Researcher: How does a binder grip a site that mixes exposed hydrophobic side chains with many acidic ones? The target is a transmembrane secretion effector from Paenibacillus, possibly just one domain, and the binder is a 79-residue helical minibinder.

Target sequence: MSRIIFVEYRIDPAQREKYLRLIQAKLASYSNVVLYEGTDQPNVFVEQYMGTTPEDYVTMKRIRLNEESDWDEVTDCIPGGRTKLHIWEFESK

Starting binder: SLKRMRSKVLETSMRLKRHLKAENAKEIVKIDEKMFEAKSRKELRKLAEEVIAIAKAEGSPKAEANLKELEGLAEELAQ

Co-folded model of the target and the binder:
């Protein structure tokens, strides 16, 4: 059984270049992530984490949604902030 | 801040576990759960050192970068 985590949000176009620098630096620490941008939805991004555990999902939700973290600089690029960041866990069938 | 340091330690632990044997990763999960409730830098440092000890004992080469990062965080927590 395998799991993925998706993190999805829209970036303020005015902050796009800043966001790309921040997210690239942040994701460099992960060996299991790919970043996508919507082909028909400019500035809509998906972070897809592969081979994750339920505990990873709990931790990531805490860090991205519920606590002060180094991710706050990324979240500040999202119009509406944290409430517009969506995160889901999916498992293989 | 304690919250920011907790987030750094938990995130580093999350990345570290990917490179460890399942039994050690499960043991670290229990330690991470305590980190959510840590009330001081001293308590958080103690928990980080427990994770470090487990990872060092396994000795996974793939875990080395994350282990080094966690050691740096533990050292920062001591200051």
């Amino acid at each position: 059984m395998s799991r993925i985590i998706f993190v999805e949000y829209r970036i303020d176009p005015a902050q796009r270049e800043k966001y790309l620098r921040l997210i690239q630096a942040k994701l460099a620490s992960y060996s299991n992530v790919v970043l996508y941008e919507g082909t028909d939805q400019p500035n809509v991004f998906v972070e897809q984490y592969m081979g994750t555990t339920p505990e990873d999902y709990v931790t990531m939700k805490r860090i991205r949604l519920n606590e002060e973290s180094d991710w706050d600089e990324v979240t500040d690029c999202i119009p509406g902030g944290r409430t517009k960041l969506h995160i889901w866990e999916f498992e293989s069938k | 801040s304690l919250k920011r340091m907790r987030s750094k330690v938990l995130e580093t632990s999350m990345r570290l576990k990917r490179h460890l044997k399942a039994e050690n990763a499960k043991e670290i999960v229990k330690i991470d759960e305590k980190m959510f409730e840590a009330k001081s830098r001293k308590e958080l440092r103690k928990l980080a050192e427990e994770v470090i000890a487990i990872a060092k004992a396994e000795g996974s080469p793939k875990a080395e970068a994350n282990l080094k990062e966690l050691e740096g965080l533990a050292e920062e927590l001591a200051q």

Modeller: It has to cover nonpolar surface without stranding charged groups away from water or a partner. All structures and outcomes here are computed, not measured, and real binding may differ.

Researcher: Do the binder replacements S7F and R15H together compromise recognition of the target?

Modeller: Yes, predicted recognition suffers. In helix 1, F7 trades serine's hydrogen bond to the target's E68 backbone for packing around I63, while H15 loses arginine's bond to the target's S29 backbone. Two nearby salt bridges also go, so the extra packing apparently fails to repay the polar losses.

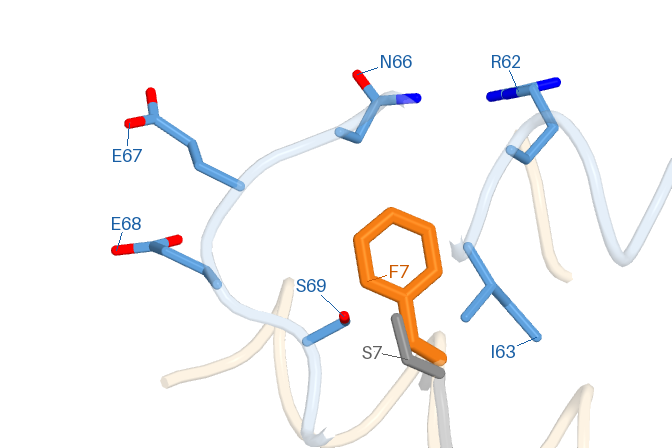
S7F beside target R62, I63, N66, E67, E68 and S69, with the old side chain gray, the new one orange and target residues blue. The close-ups each come from a single predicted structure, whose polar contacts are dashed; only those that persist from model to model count as bonds in the text.

Researcher: Claim: the E11N, R15V, H19R mutant and the incumbent, our best design so far, bind about equally. True or false?

Modeller: False; predicted binding is far worse. The mutant has no reliable placement on the target. Binder E11 normally pairs with target K26 and hydrogen-bonds to Y30 and W71, so losing it is a plausible cause, though three replacements share the blame.

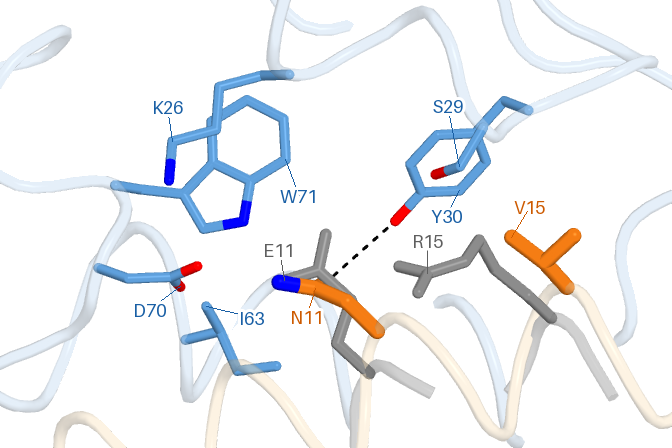
E11N and R15V with target K26, S29, Y30, I63, D70 and W71.

Researcher: True or false: D32M would outperform the incumbent.

Modeller: True, as predicted, and it becomes the incumbent. The aspartate in helix 2 has no stable contact, and methionine only grazes target T59, but binder K17 gains a salt bridge to target D56. Removing a negative charge near an acidic surface may be what helps.

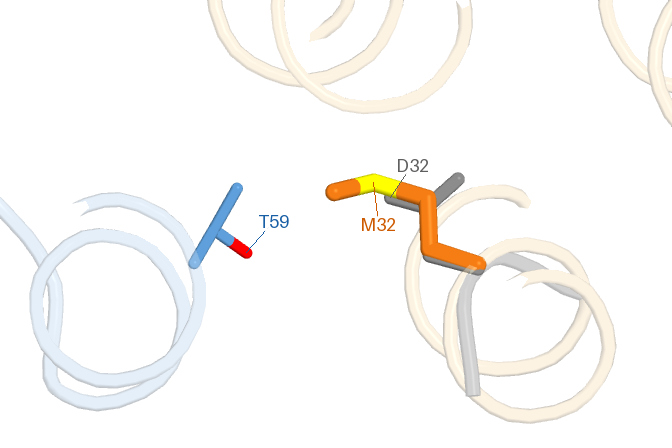
D32M beside target T59.

Researcher: Where does the F36W, G72A mutant land relative to the incumbent?

Modeller: Above it in the predictions, so both replacements stay. The larger ring in helix 2 keeps target T59 and R62 and reaches E67, giving up V58 and a backbone hydrogen bond. A72 makes no lasting contact but may steady helix 4. Their contributions cannot be separated.

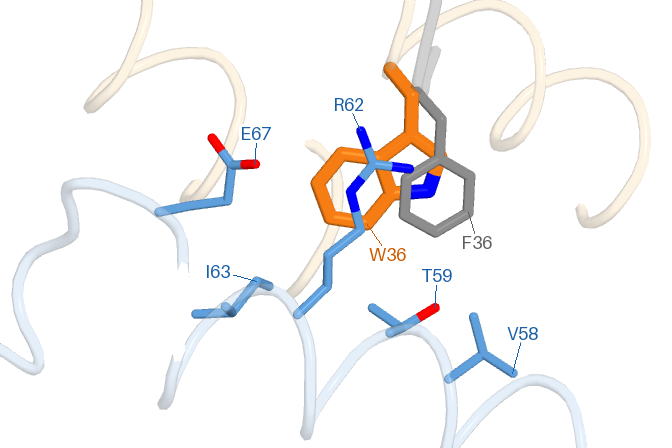
F36W with target V58, T59, R62, I63 and E67.

Researcher: Assuming the R4K, R15E, H19L mutant were built, would it beat the incumbent?

Modeller: Probably not; it is expected to fall short. K4 lacks arginine's salt bridges to target E68 and D70, perhaps because lysine spans several partners less easily. E15 bonds to target S31, while binder R18 loses its bonds to the target's M50 and G51 backbone. Position 19 remains marginal.

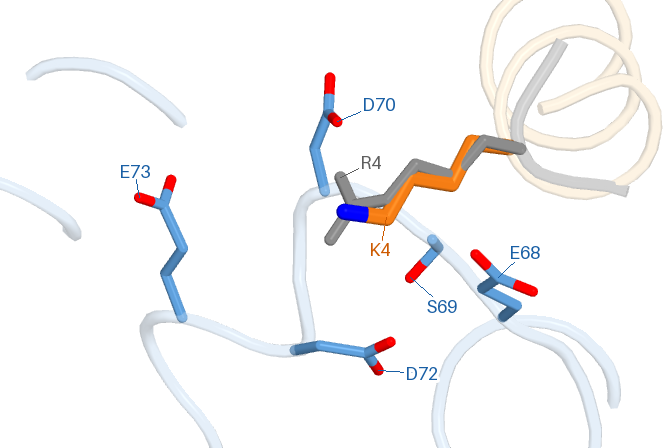
R4K near target E68, S69, D70, D72 and E73.

Researcher: Should R15Y go into the affinity-maturation round?

Modeller: No; it is predicted to undermine binding severely. Tyrosine still touches target Y30 but loses both packing and hydrogen bonding at S29, and binder M14 slips off Y30. A rigid ring seems to fit poorly where a flexible chain lay.

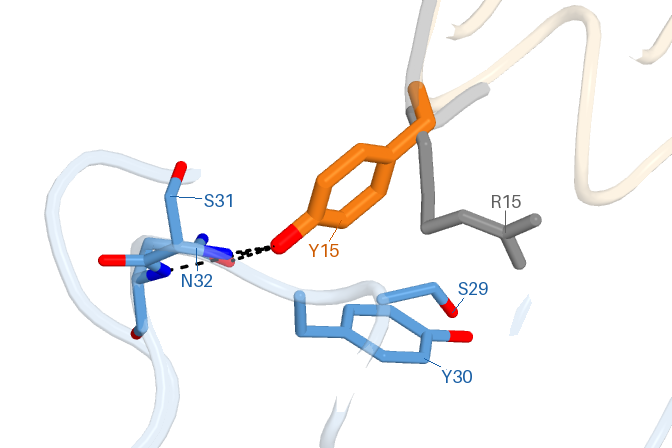
R15Y with target S29, Y30, S31 and N32.

Researcher: Do L2F, L10I and S40T together compromise recognition?

Modeller: No, predicted recognition improves, and all three join the incumbent. Positions 2 and 40 have no persistent target contact, and position 10 shifts from brushing target I63 to brushing T59. Binder E11 and W36 now pack against I63, suggesting subtle reseating that no single replacement can claim.

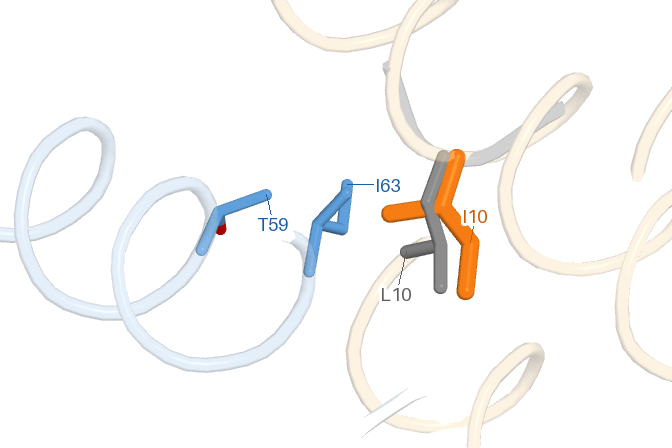
L10I near target T59 and I63.

Researcher: Claim: the M14F, R15D mutant and the incumbent bind about equally. True or false?

Modeller: False; modelled binding is much worse. Methionine lies among target Y30, D56, T59 and M60, whereas phenylalanine misses T59. Short D15 only skims the target's S29 loop, and binder E11 loses packing on both target aromatics. Either replacement could be disturbing helix 1.

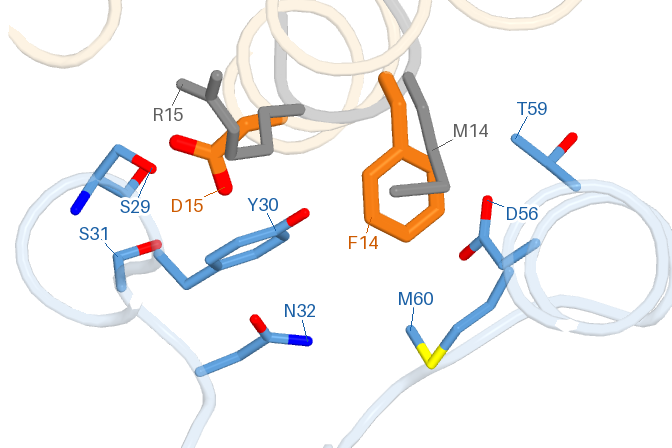
M14F and R15D with target S29, Y30, S31, N32, D56, T59 and M60.

Researcher: True or false: H19N would outperform the incumbent.

Modeller: False; the prediction is roughly a tie, and H19 stays. Histidine only brushes target S31, so losing that touch appears to cost little.

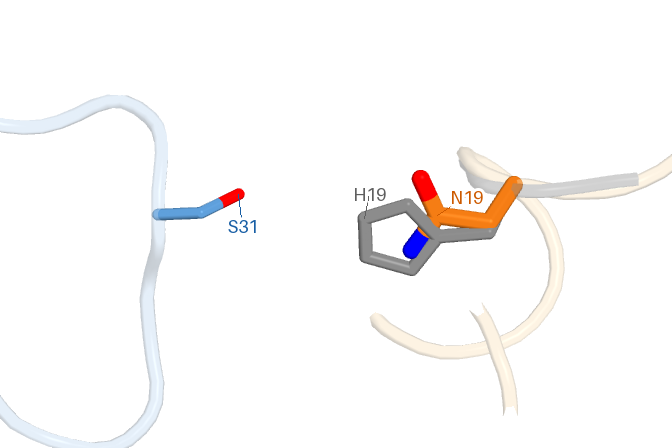
H19N near target S31.

Researcher: Where does the K8R, E11K, R15K mutant land?

Modeller: Far below the incumbent, by prediction. K11 abandons target K26 and the hydrogen bonds to Y30 and W71, pairing instead with D70, which loses its salt bridges from binder positions 4 and 8. K15 keeps its packing, making the charge reversal the likeliest cause.

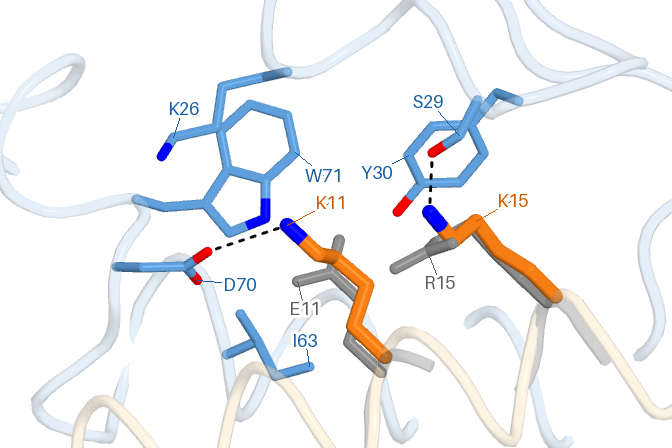
E11K and R15K with target K26, S29, Y30, I63, D70 and W71.

Researcher: If built, would the E58D, P61E mutant beat the incumbent?

Modeller: Probably not; they are expected to be about even, so the incumbent stands. These positions, in helices 3 and 4, make no steady target contact before or after.

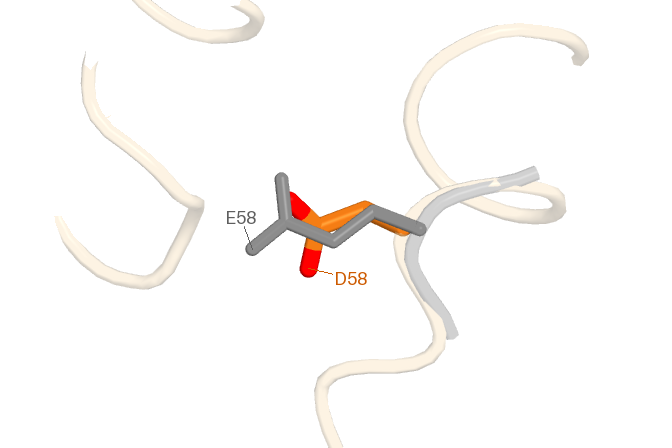
E58D, with no target residue close enough to draw.

Researcher: Should R15K alone go into the maturation round?

Modeller: It is optional; predicted binding is essentially unchanged, and R15 stays. Lysine preserves packing on target S29 and Y30 and hydrogen-bonds to S29, although binder R4 loses salt bridges. Either long, flexible cation seems to serve here.

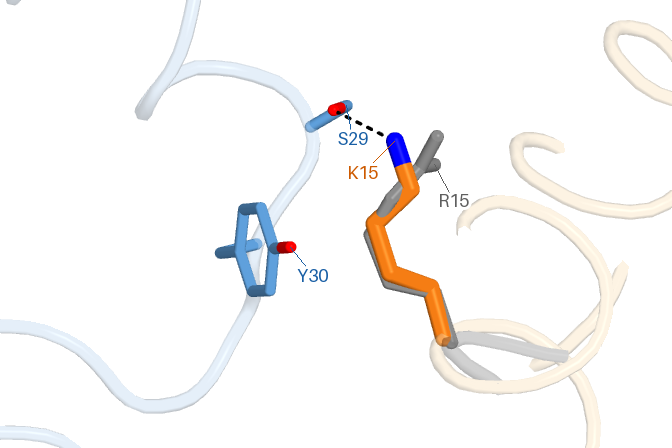
R15K beside target S29 and Y30.

Researcher: Do R4W and R6Y together compromise recognition?

Modeller: Yes, heavily, in the model. The arginines form salt bridges, R4 with target D70 and D72 and R6 with E67. W4 offers only packing and Y6 hardly touches, so this acidic loop probably needs charged partners. Binder E11 also loses its bridge to target K26.

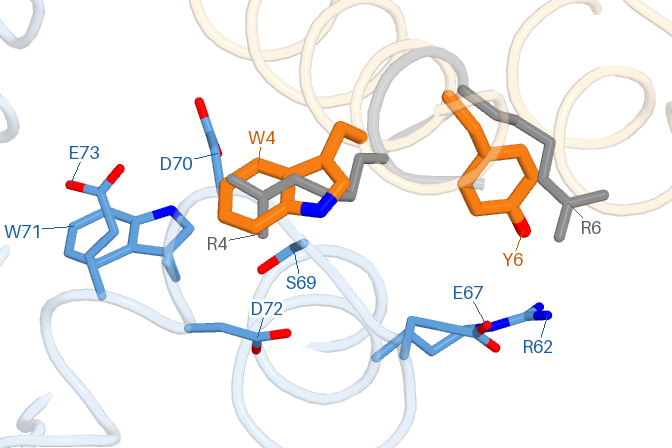
R4W and R6Y with target R62, E67, S69, D70, W71, D72 and E73.

Researcher: Claim: the K8R, E11D, W36F mutant and the incumbent bind about equally. True or false?

Modeller: False; it is predicted to bind worse. R8 keeps the bridge to target D70, and F36 keeps tryptophan's packing partners. D11, one carbon shorter than glutamate, retains only the hydrogen bond to target Y30, suggesting that reach matters as well as charge.

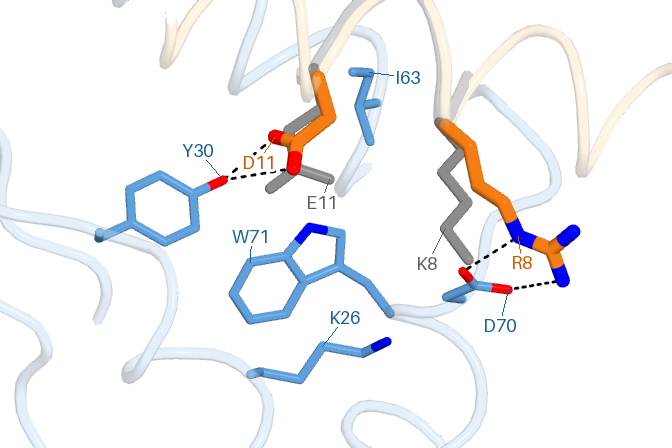
E11D and K8R with target K26, Y30, I63, D70 and W71.

Researcher: True or false: the E11K, M14F mutant would outperform the incumbent.

Modeller: False; it is predicted to do far worse. No dependable bound arrangement emerges, so there are no new contacts to read. A cation facing target K26 and a rigid ring replacing methionine could both contribute.

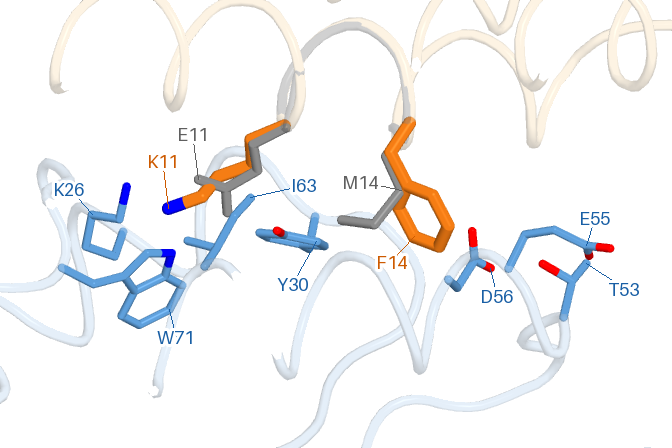
E11K and M14F laid onto the earlier design's pose, with target K26, Y30, T53, E55, D56, I63 and W71.

Researcher: Where does the E11M, K17Q, M32Q mutant land?

Modeller: Far below the incumbent in computed binding. M11 packs against target I63 and W71 but loses all of glutamate's polar bonds. Q17 reduces the salt bridge with target D56 to a hydrogen bond, and Q32 leaves target T59. Packing alone seems a poor substitute at position 11, though this mutant does not isolate it.

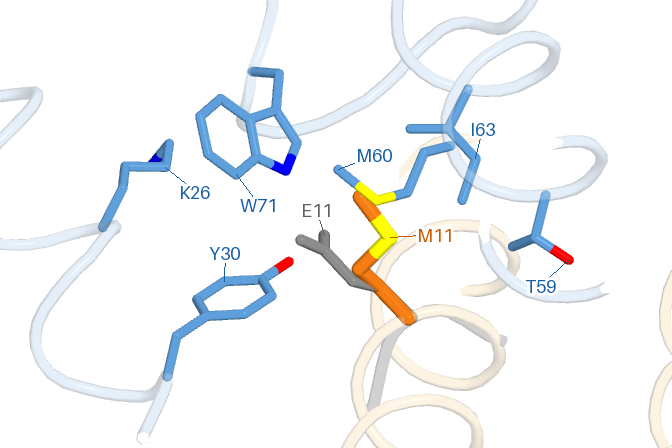
E11M with target K26, Y30, T59, M60, I63 and W71.

Researcher: Assuming the R15S, R18Y mutant were built, would it beat the incumbent?

Modeller: Probably not; it is expected to fall far short. Serine still touches target S29 and Y30, but with a much smaller, uncharged side chain. Y18 gains target Y30 and D56 while giving up arginine's hydrogen bonds to the M50 and G51 backbone, which may be the more valuable contacts.

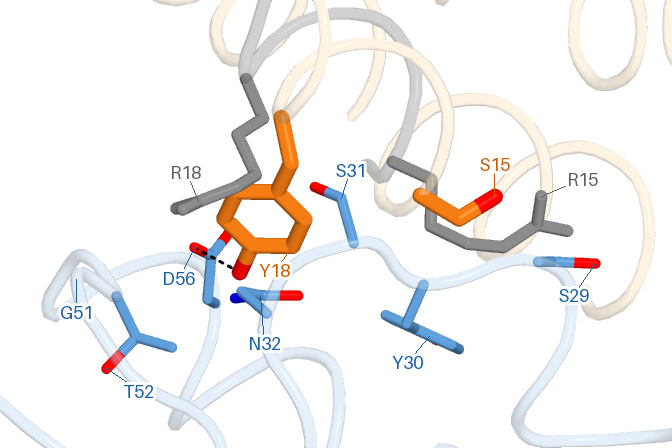
R18Y and R15S with target S29, Y30, S31, N32, G51, T52 and D56.

Researcher: Should K3H, R15H and W36Y go into the maturation round together?

Modeller: No; they are predicted to weaken binding greatly. Both histidines keep their predecessors' packing partners but are mostly uncharged. Y36 holds only target R62, losing I63 and E67, and binder E11 and M14 also shed packing. The damage may be cumulative.

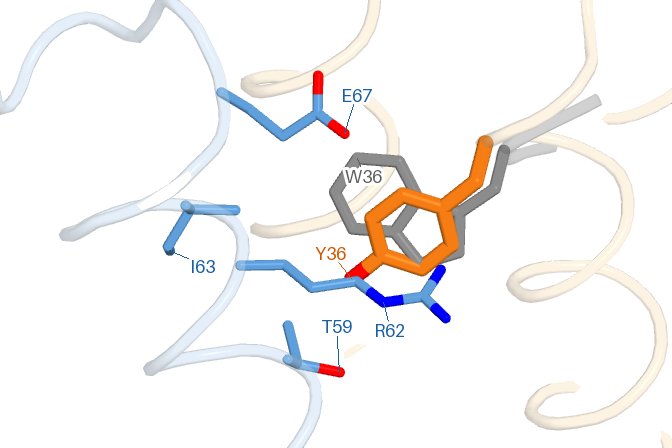
W36Y with target T59, R62, I63 and E67.

Researcher: Which design is best overall?

Modeller: The incumbent carrying L2F, L10I, D32M, F36W, S40T and G72A. It is predicted to bind far better than the start, with a confidently modelled interface.

Final binder: SFKRMRSKVIETSMRLKRHLKAENAKEIVKIMEKMWEAKTRKELRKLAEEVIAIAKAEGSPKAEANLKELEALAEELAQ

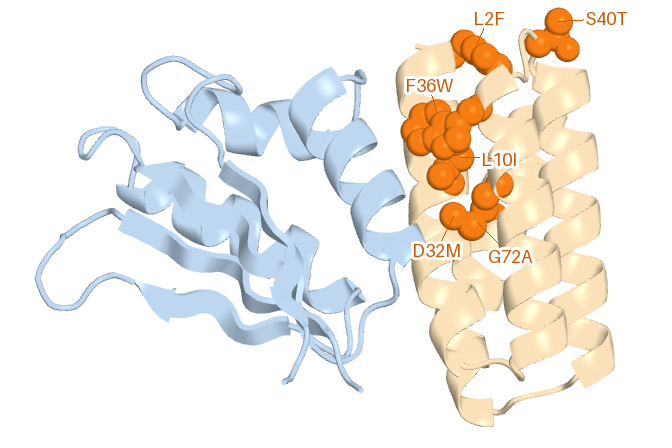
The final complex, with the target pale blue, the binder pale orange and side chains that differ from the start as orange spheres.

Researcher: What does this target want from a binder?

Modeller: The predictions favor a helix 1 centered on E11, long and acidic enough to link target K26, Y30 and W71, beside flexible, hydrophobic M14. They favor R4, R6 and K8 facing the target's acidic loop and helix from E67 to D72, with small, polar S7 alongside. Position 15 suits arginine or lysine, K17 pairs with target D56, and R18 holds the target's M50 and G51 backbone. On helix 2, they favor methionine over aspartate at 32, and tryptophan at 36 against target R62, I63 and E67.

They argue against shortening, neutralizing or reversing E11, and against putting rings at 4, 6, 7, 14, 15 or 18. Most of these preferences are inferred from combined replacements; only D32M, R15Y, R15K and H19N stand alone.